# Fitting a minibinder to a Phytophthora DUF7726 protein

How does a helix grip a surface where greasy side chains sit among polar groups and exposed backbone? Covering the grease is favorable, but each polar group that loses its water needs a new partner. That was the problem posed by this site on a DUF7726 domain-containing protein from Phytophthora.

Target sequence: MSGPAKGAGNTTLHGASLFFYRREKRAKIEKTTQNSKDKKRKAAEQREEKAKKKKDGLDLLERIEEIELEDENVPVYDDCDDIRQKISEFLGEKIVTQAAFLTALGVSANNLHYFMGIRRGARSGAETVVYRKAYIFFEKKRIIEGGAKTKKRLENEERTGPKGFKADPRPTRRLPW

Starting minibinder: SYEEARENLINLGKYVFKFGDFEGGDEAVRRARRARSARELIRVFEEAIKEGEDQVDEDNRSAFEYFKRFHREFARRN

Predicted starting complex, target first:
């Protein structure tokens, strides 16, 4: 009677179990290793992309600085809500840091945050240094980029004439807090 | 007025959390716009601030701290 075939199957079964165990362990290790490599590669790509954005942003700031407008006499043709929107969109692009933007405008962080945090309104914040300085910055940016004037910008030019929106210098009574 | 202060808080929050690219920031702003009471609005941003403490970096620190002060004052008055 053939008895040893089943005994040999016992040895084969033990070896097969070890084989499947080792294959499963190796596949798990390879998966974990690949996930770690993918995470490192993504981090490196993010660093490289951020560095390029930073360089592009610094190049933009340099080009804007090179444009000479008579900043003291430049008429303003955007309202305060337009300027808040432009600031928010620009900083959201992450091409410059907030610190670099503040330096370019020549304003403090608190000046910016106050302007961004007060009530909405076309004239809300018209007395702030941020309003005029940001307008000039974005006008220079528009010129560099060959940007067209929006319909609202053209309407504002017609409404206000060559002097633009008046800077209504009301004394700031106090900050919200 | 309350409605004015509410809009200011929400607008500032949108600015701060979008600039900081905070995970969950867009949802926090949407929840804030749907809030039906000052208490609910305060809690929404309180939670967003707590989550943001782990995400804030050097570039967005000043805006984040400004928002925390604004939120604290809003909560004190409402």
């Amino acid at each position: 009677m053939s008895g040893p075939a089943k005994g040999a199957g016992n040895t084969t079964l033990h070896g097969a179990s070890l084989f499947f165990y080792r294959r499963e362990k190796r596949a798990k290790i390879e998966k974990t290793t690949q996930n770690s490599k993918d995470k490192k590669r993504k981090a490196a790509e993010q660093r490289e992309e951020k560095a390029k954005k930073k360089k592009d942003g610094l190049d933009l700031l340099e080009r804007i600085e090179e444009i000479e407008l008579e900043d003291e006499n430049v008429p303003v043709y955007d309202d305060c809500d337009d300027i808040r929107q432009k600031i928010s969109e620009f900083l959201g692009e992450k091409i410059v840091t907030q610190a670099a933007f503040l330096t370019a405008l020549g304003v403090s962080a608190n000046n910016l945050h106050y302007f961004m945090g007060i009530r909405r309104g076309a004239r809300s914040g018209a007395e702030t240094v941020v309003y005029r300085k940001a307008y000039i910055f974005f006008e220079k940016k528009r010129i560099i980029e060959g940007g067209a004037k929006t319909k609202k910008r053209l309407e504002n030019e017609e409404r206000t004439g060559p002097k633009g929106f008046k800077a209504d210098p009301r004394p700031t009574r106090r900050l919200p807090w | 007025s309350y409605e004015e202060a509410r809009e200011n808080l929400i607008n500032l929050g949108k600015y701060v959390f979008k600039f900081g690219d905070f995970e969950g920031g867009d949802e926090a702003v949407r929840r804030a716009r749907r809030a039906r009471s000052a208490r609910e609005l305060i809690r929404v941003f309180e939670e967003a601030i707590k989550e943001g403490e782990d995400q804030v970096d050097e570039d967005n620190r000043s805006a984040f701290e400004y928002f925390k002060r604004f939120h604290r004052e809003f909560a004190r008055r409402n």

Nothing was measured: all structures and outcomes here were computed predictions.

The 78-residue binder met the target with helices 1 and 4. Every residue numbered above 78 in what follows belongs to the target, and the rest to the binder. Each design was made from the best so far, called the template.

## Tyr15Phe

On helix 1, Tyr15 hydrogen-bonded to the target's Gln98 and rested against Met116. With phenylalanine there, predicted binding was judged worse than the template's.

Phe15 touched Leu91 and Met116 but had no hydroxyl to offer Gln98. Losing that bond without a replacement probably explained the cost.

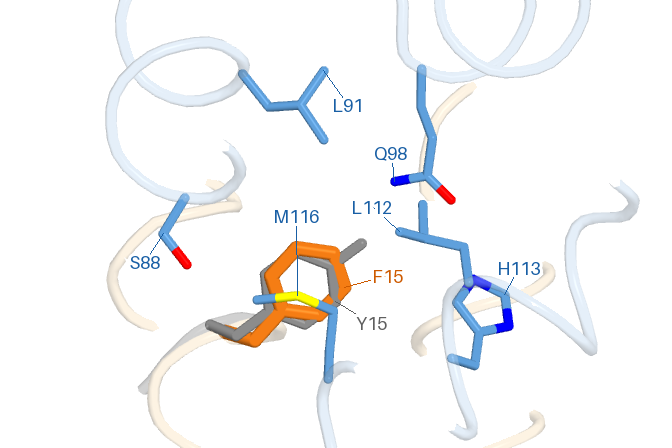
Tyr15Phe near Leu91, Gln98 and Met116, with the old side chain gray, the new one orange and target residues blue. Here and below, any dashes link polar atoms that lie close in one sampled model; a bond that most other predictions lack is treated as absent in the text.

## Glu4Ile and Ala63Lys

Glu4, on helix 1, formed a salt bridge with the target's Arg119, while the backbone of Ala63, on helix 4, hydrogen-bonded to His113. With both swaps, the binder was expected to bind less tightly.

Lys63 kept the backbone bond and leaned on His113, but Ile4 only grazed Arg119. The missing salt bridge was a plausible cause, though it was not isolated.

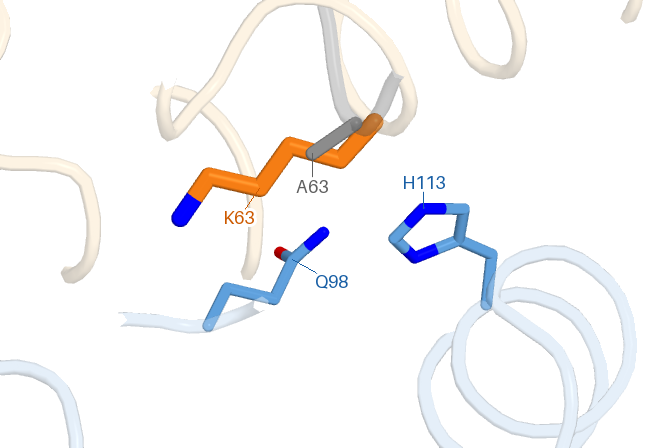
Ala63Lys beside the target's Gln98 and His113.

## Asn8Leu and Glu73Asp

Asn8 lay against the target's Ile118 and Arg119 and hydrogen-bonded to the latter's backbone; Glu73 touched Trp177. The swaps were predicted to destabilize the complex greatly.

No reliable binding geometry emerged. Leucine's side chain cannot hydrogen-bond, and aspartate has less reach than glutamate, so either could have mattered.

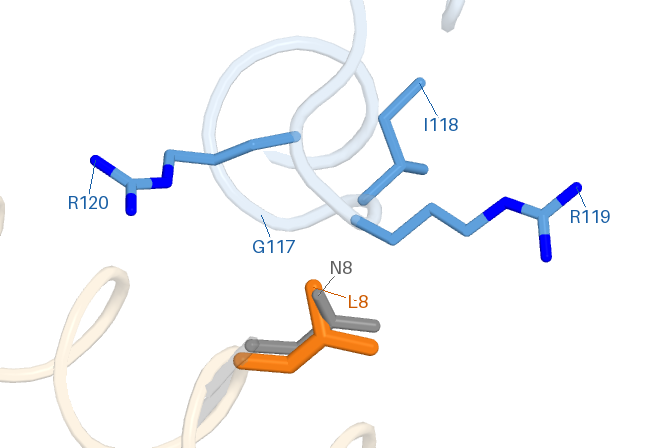
Asn8Leu beside target residues Gly117 to Arg120.

## Asp21Arg and Tyr66Arg

Asp21, in a binder loop, brushed the target's Lys94, and Tyr66, on helix 4, lay against His113 and Trp177. The double arginine variant's modelled binding was far worse.

It could not be placed with confidence. Losing an aromatic ring and adding positive charge near a basic surface were both possible causes.

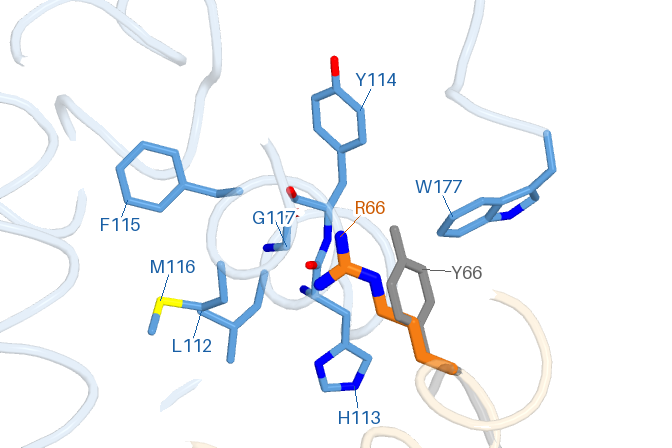
Tyr66Arg laid onto the template's pose, near the target's His113, Tyr114 and Trp177.

## Gly20Gln and Ala63Thr

Gly20, ending helix 1, just reached the target's Lys94, and Ala63 bonded to His113 through its backbone. With these swaps, binding was expected to be much weaker.

The binder's position became uncertain. Both swaps enlarged small residues, so crowding may have been responsible.

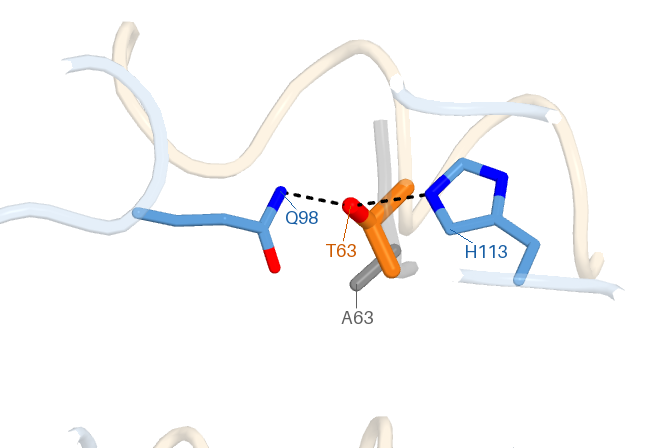
Ala63Thr beside the target's Gln98 and His113.

## Tyr15Phe and Ser62Glu

Tyr15 hydrogen-bonded to the target's Gln98, and Ser62 to His113. The computed outcome was a strongly destabilized complex.

No dependable pose remained. Tyr15Phe alone had cost less, suggesting that a long, charged side chain at 62 added to the damage.

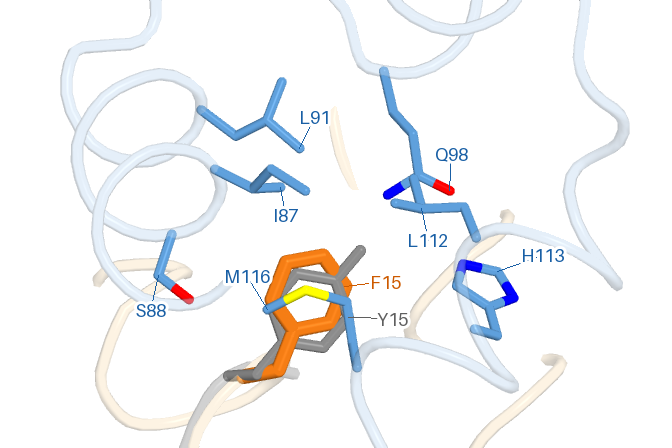
Tyr15Phe among the target's Leu91, Gln98, His113 and Met116.

## Phe19Gln and Arg77Ser

Phe19, on helix 1, touched the target's Leu91 and Gln98, with its backbone bonded to Lys94. Arg77, on helix 4, had no lasting target contact. This design's predicted binding was judged better, and it became the template.

Gln19 kept the Leu91 and Lys94 contacts, while Ser77 stayed unengaged. Elsewhere, Asn11 traded contact with Arg120 for Gly117 and a bond to Ile118's backbone. Removing the bulky ring may have let helix 1 settle, though neither swap was tested alone.

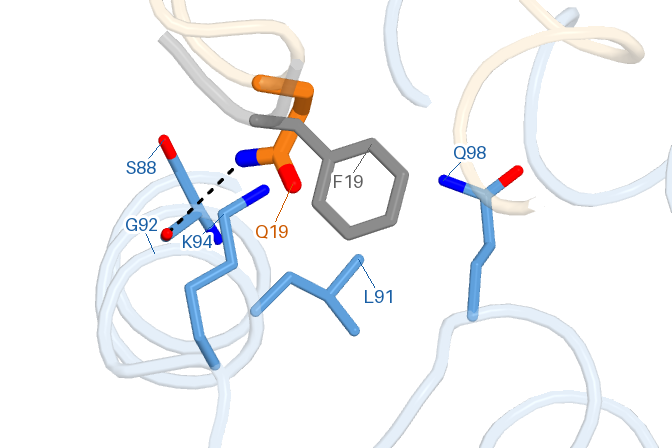
Phe19Gln near the target's Leu91, Lys94 and Gln98.

## Gln19Tyr

Gln19 sat against the target's Leu91, its backbone bonded to Lys94. With tyrosine, the binder was expected to hold less tightly.

Tyr19 instead bonded to Gln85 and touched Ser88 and Glu89, while Asn11 lost its bond to Ile118. The ring apparently found new partners at the expense of more useful ones.

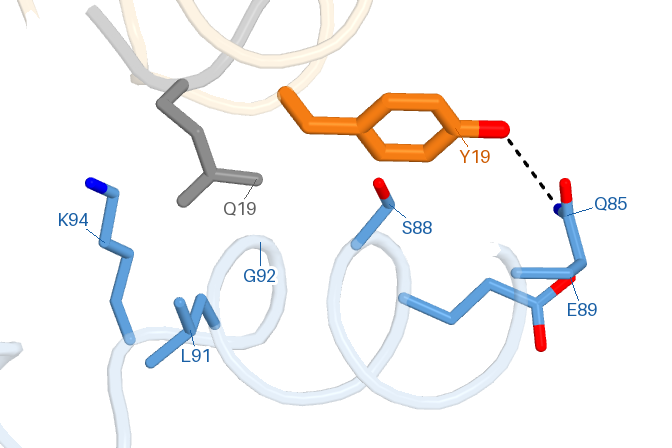
Gln19Tyr near the target's Gln85, Ser88, Glu89 and Leu91.

## Asn8Glu and Ser62Gln

Asn8 hydrogen-bonded to the target's Arg119 backbone, and Ser62 to His113. Lengthening both destabilized the modelled complex.

Glu8 lay against Gly117 and Ile118, and Gln62 skimmed Leu102, Ala109 and His113. Both bonds vanished, as did Ala63's bond to His113, and the new contacts presumably could not compensate.

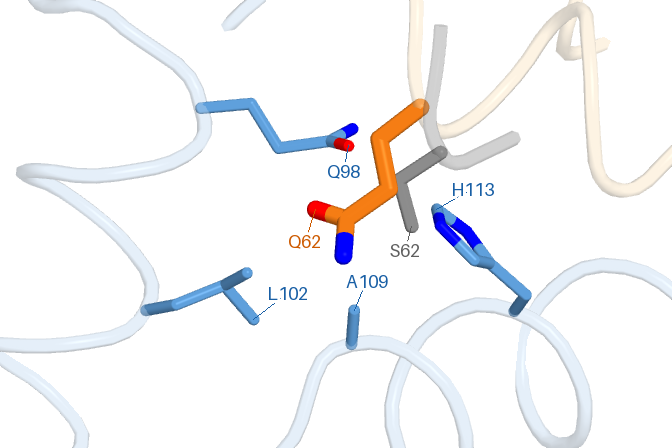
Ser62Gln near the target's Leu102, Ala109 and His113.

## Tyr66His

In this template, Tyr66 nestled against the target's Asn110, His113 and Trp177. The histidine variant's predicted binding was far worse.

There was no trustworthy pose to inspect, but this single swap suggested that a smaller, more polar ring could not replace tyrosine's broad face.

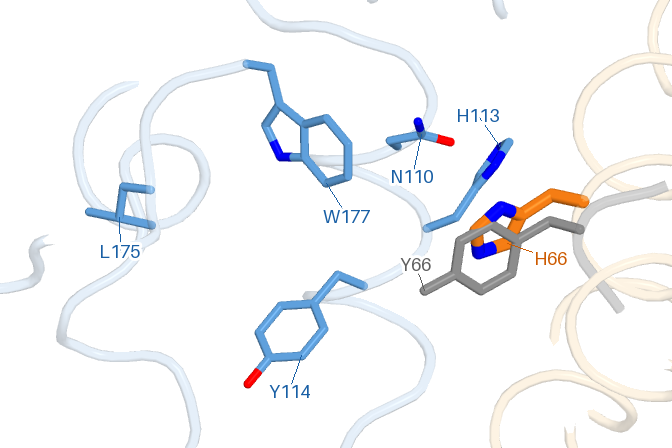
Tyr66His among the target's Asn110, His113 and Trp177.

## Tyr66Lys and Glu73Phe

Both original residues touched the target's Trp177, and Tyr66 also met Asn110 and His113. With the pair replaced, much looser binding was expected.

The binder found no convincing placement. A new ring at 73 apparently could not make up for the one removed at 66.

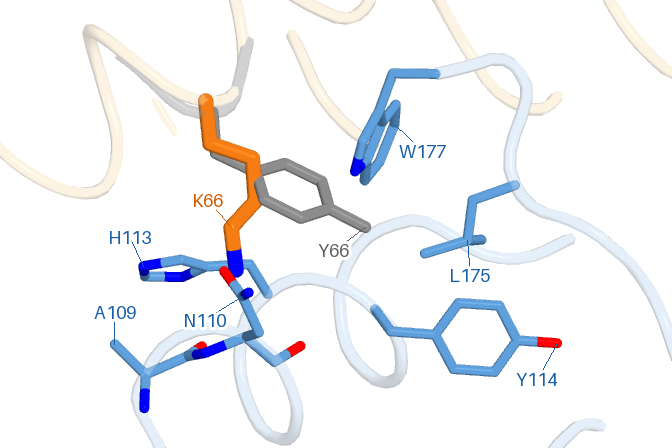
Tyr66Lys laid onto the template's pose, near the target's Asn110, His113 and Trp177.

## Tyr15Asn

Tyr15 bonded to the target's Gln98 and pressed against His113 and Met116. Asparagine was predicted to destabilize the complex severely.

The arrangement was left unresolved. Although asparagine can hydrogen-bond, it probably lacked the ring's reach and nonpolar surface.

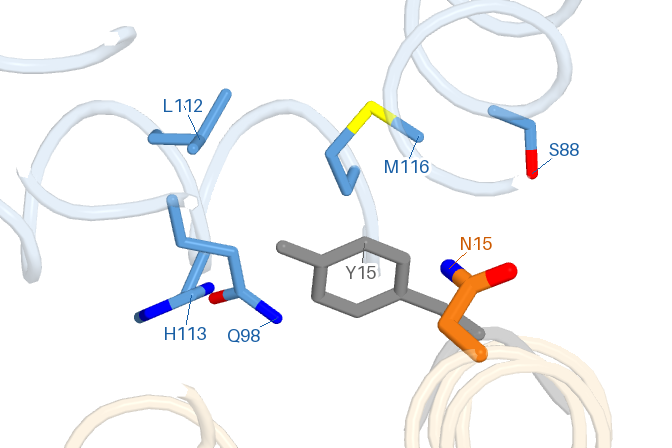
Tyr15Asn near the target's Gln98, His113 and Met116.

## Tyr15Phe and Ala63Ser

Tyr15 held the target's Gln98 through its hydroxyl, and Ala63 held His113 through its backbone. Computed binding for the double swap was judged better, making it the new template.

Phe15 covered Leu91 and Met116, while Ser63 hydrogen-bonded to Gln98 and His113. Since Tyr15Phe alone had hurt the starting design, serine plausibly compensated by giving Gln98 a hydroxyl from the other helix.

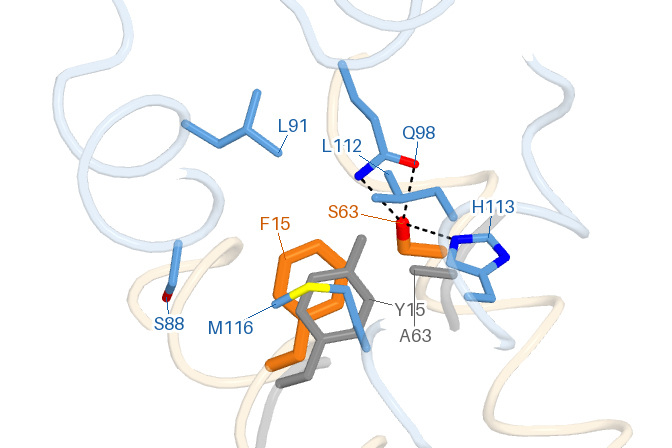
Tyr15Phe and Ala63Ser with the target's Leu91, Gln98, His113 and Met116.

## Phe15Tyr and Asp26Glu

Phe15 touched the target's Leu91 and Met116; Asp26, on helix 2, made no persistent contact. With these swaps, the binder was expected to bind far less tightly.

Tyr15 added contact with Ser88 but did not regain Gln98, Glu26 stayed unengaged, and Asn11 lost Gly117 and Ile118. With Ser63 present, the extra hydroxyl may have displaced helix 1, though Glu26 could also have contributed.

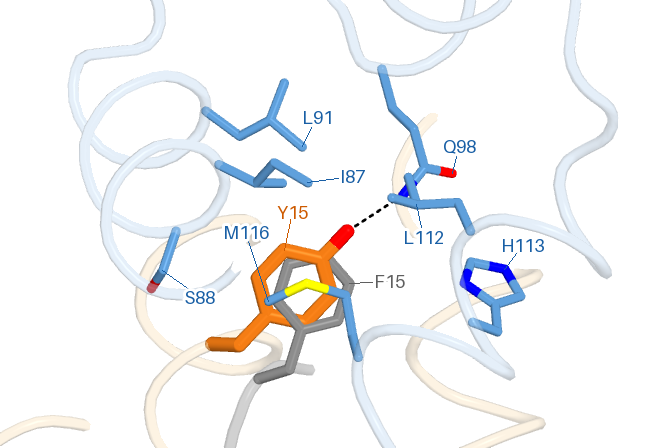
Phe15Tyr near the target's Ser88, Leu91, Gln98 and Met116.

## Gln19Phe and Ser63Ala

Gln19 contacted the target's Ser88, Leu91 and Lys94, while Ser63 bonded to Gln98 and His113. Restoring the starting residues sharply destabilized the predicted complex.

Phe19 touched only Ser88, and Ala63 met His113 without a hydrogen bond. Neither 15 nor 63 now offered Gln98 a hydroxyl, a likely penalty alongside the ring's bulk at 19.

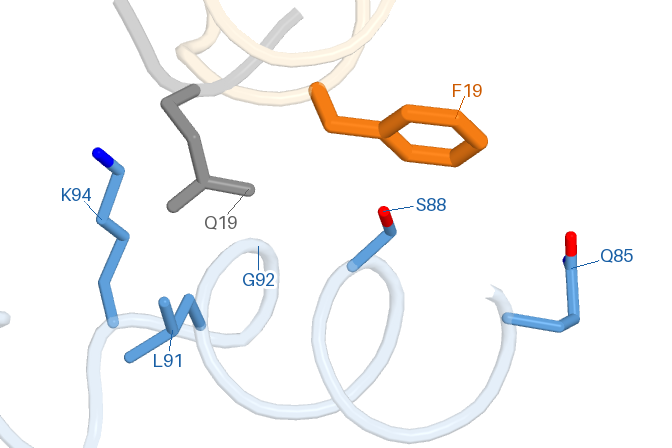
Gln19Phe near the target's Ser88, Leu91 and Lys94.

## Asn11Asp

Asn11, on helix 1, touched the target's Gly117 and Arg120 and hydrogen-bonded to Ile118's backbone. The aspartate variant's modelled binding was judged far worse.

Asp11 gained a salt bridge with Arg120 but lost the backbone bond. Asparagine's amide can donate a hydrogen bond and aspartate's carboxylate cannot, which probably mattered more than pairing charges.

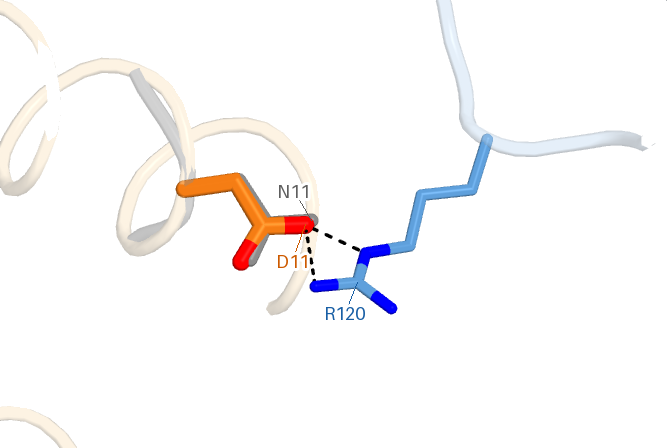
Asn11Asp beside the target's Arg120, with the old binder laid onto the new pose.

## Asn11His

The same Asn11, lying against Gly117 and Arg120 and bonded to Ile118, next became histidine. Binding was expected to be much weaker.

His11 hydrogen-bonded to the target's Arg120 and gave up Gly117 and Ile118. Its ring seemingly could not reproduce the small amide's fit against the backbone.

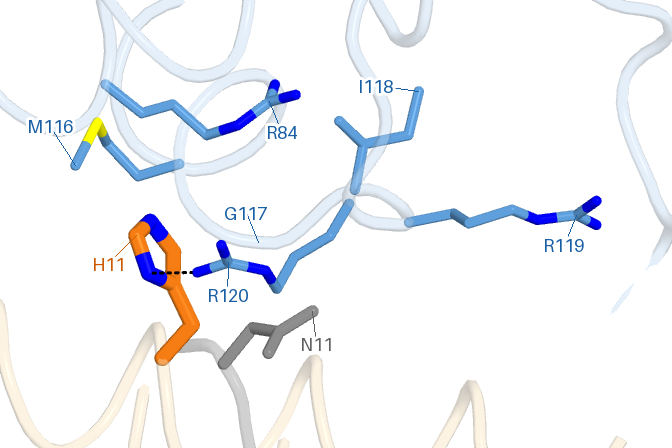
Asn11His near the target's Gly117, Ile118 and Arg120.

## Gln19Val

Gln19 bonded to the target's Ser88 backbone, touched Leu91 and held Lys94 through its own backbone. Valine was predicted to stabilize the complex and was kept.

Val19 gave up the Ser88 bond but retained the other contacts, while Phe15 gained Leu112 and Lys18 reached Ser88. A compact nonpolar side chain probably suited Leu91 and let its neighbors approach.

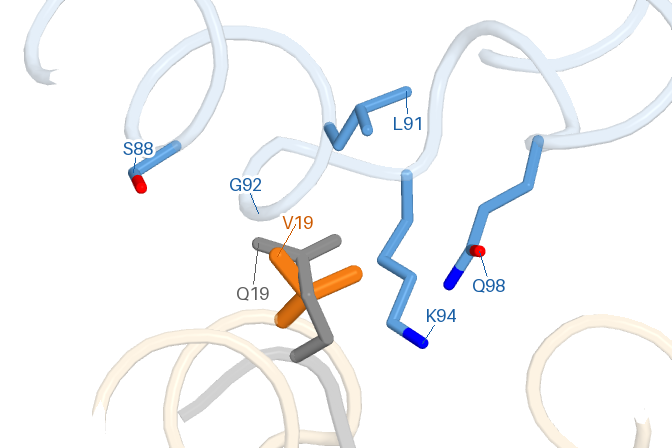
Gln19Val near the target's Ser88, Leu91 and Lys94.

## Tyr15Phe, Phe19Val, Ala63Ser and Arg77Ser together

The best design carried these four swaps. Its predicted binding was far better than the starting design's, and its interface was modelled with confidence.

Final sequence: SYEEARENLINLGKFVFKVGDFEGGDEAVRRARRARSARELIRVFEEAIKEGEDQVDEDNRSSFEYFKRFHREFARSN

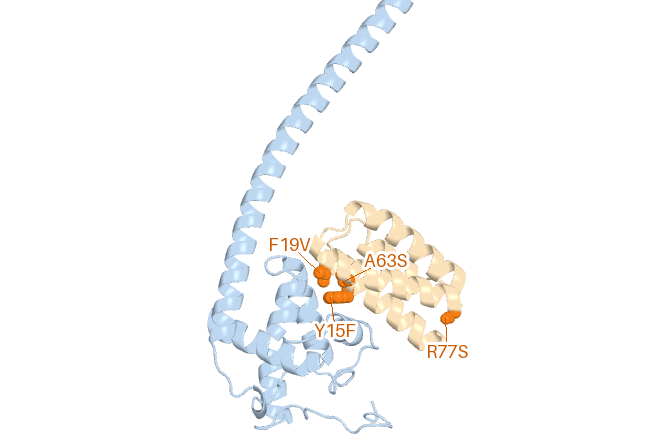
The final complex, with the target pale blue, the binder pale orange and side chains that differ from the start as orange spheres.

## What this target wanted

On binder helix 1, the predictions favored asparagine at 11 to bond with the target's Gly117 and Ile118 backbone, an aromatic ring at 15 over Leu91, Leu112 and Met116, and compact valine at 19 beside Leu91. Asn8 and Leu12 added contact around Gly117.

On helix 4, they favored tyrosine at 66 against the target's His113 and a small hydroxyl at 63 for Gln98. Phenylalanine at 15 came out ahead only alongside that serine. Asp59 and Asn60 also bonded to Gln98, but were never varied.

The predictions disfavored aromatic rings at 19, asparagine at 15, histidine or basic residues at 66, and longer side chains at 8 or 62, although several of these appeared only in paired swaps. They also argued against trading Asn11's hold on the target backbone for a bond to Arg120, or taking a hydrogen bond from Gln98 without supplying another.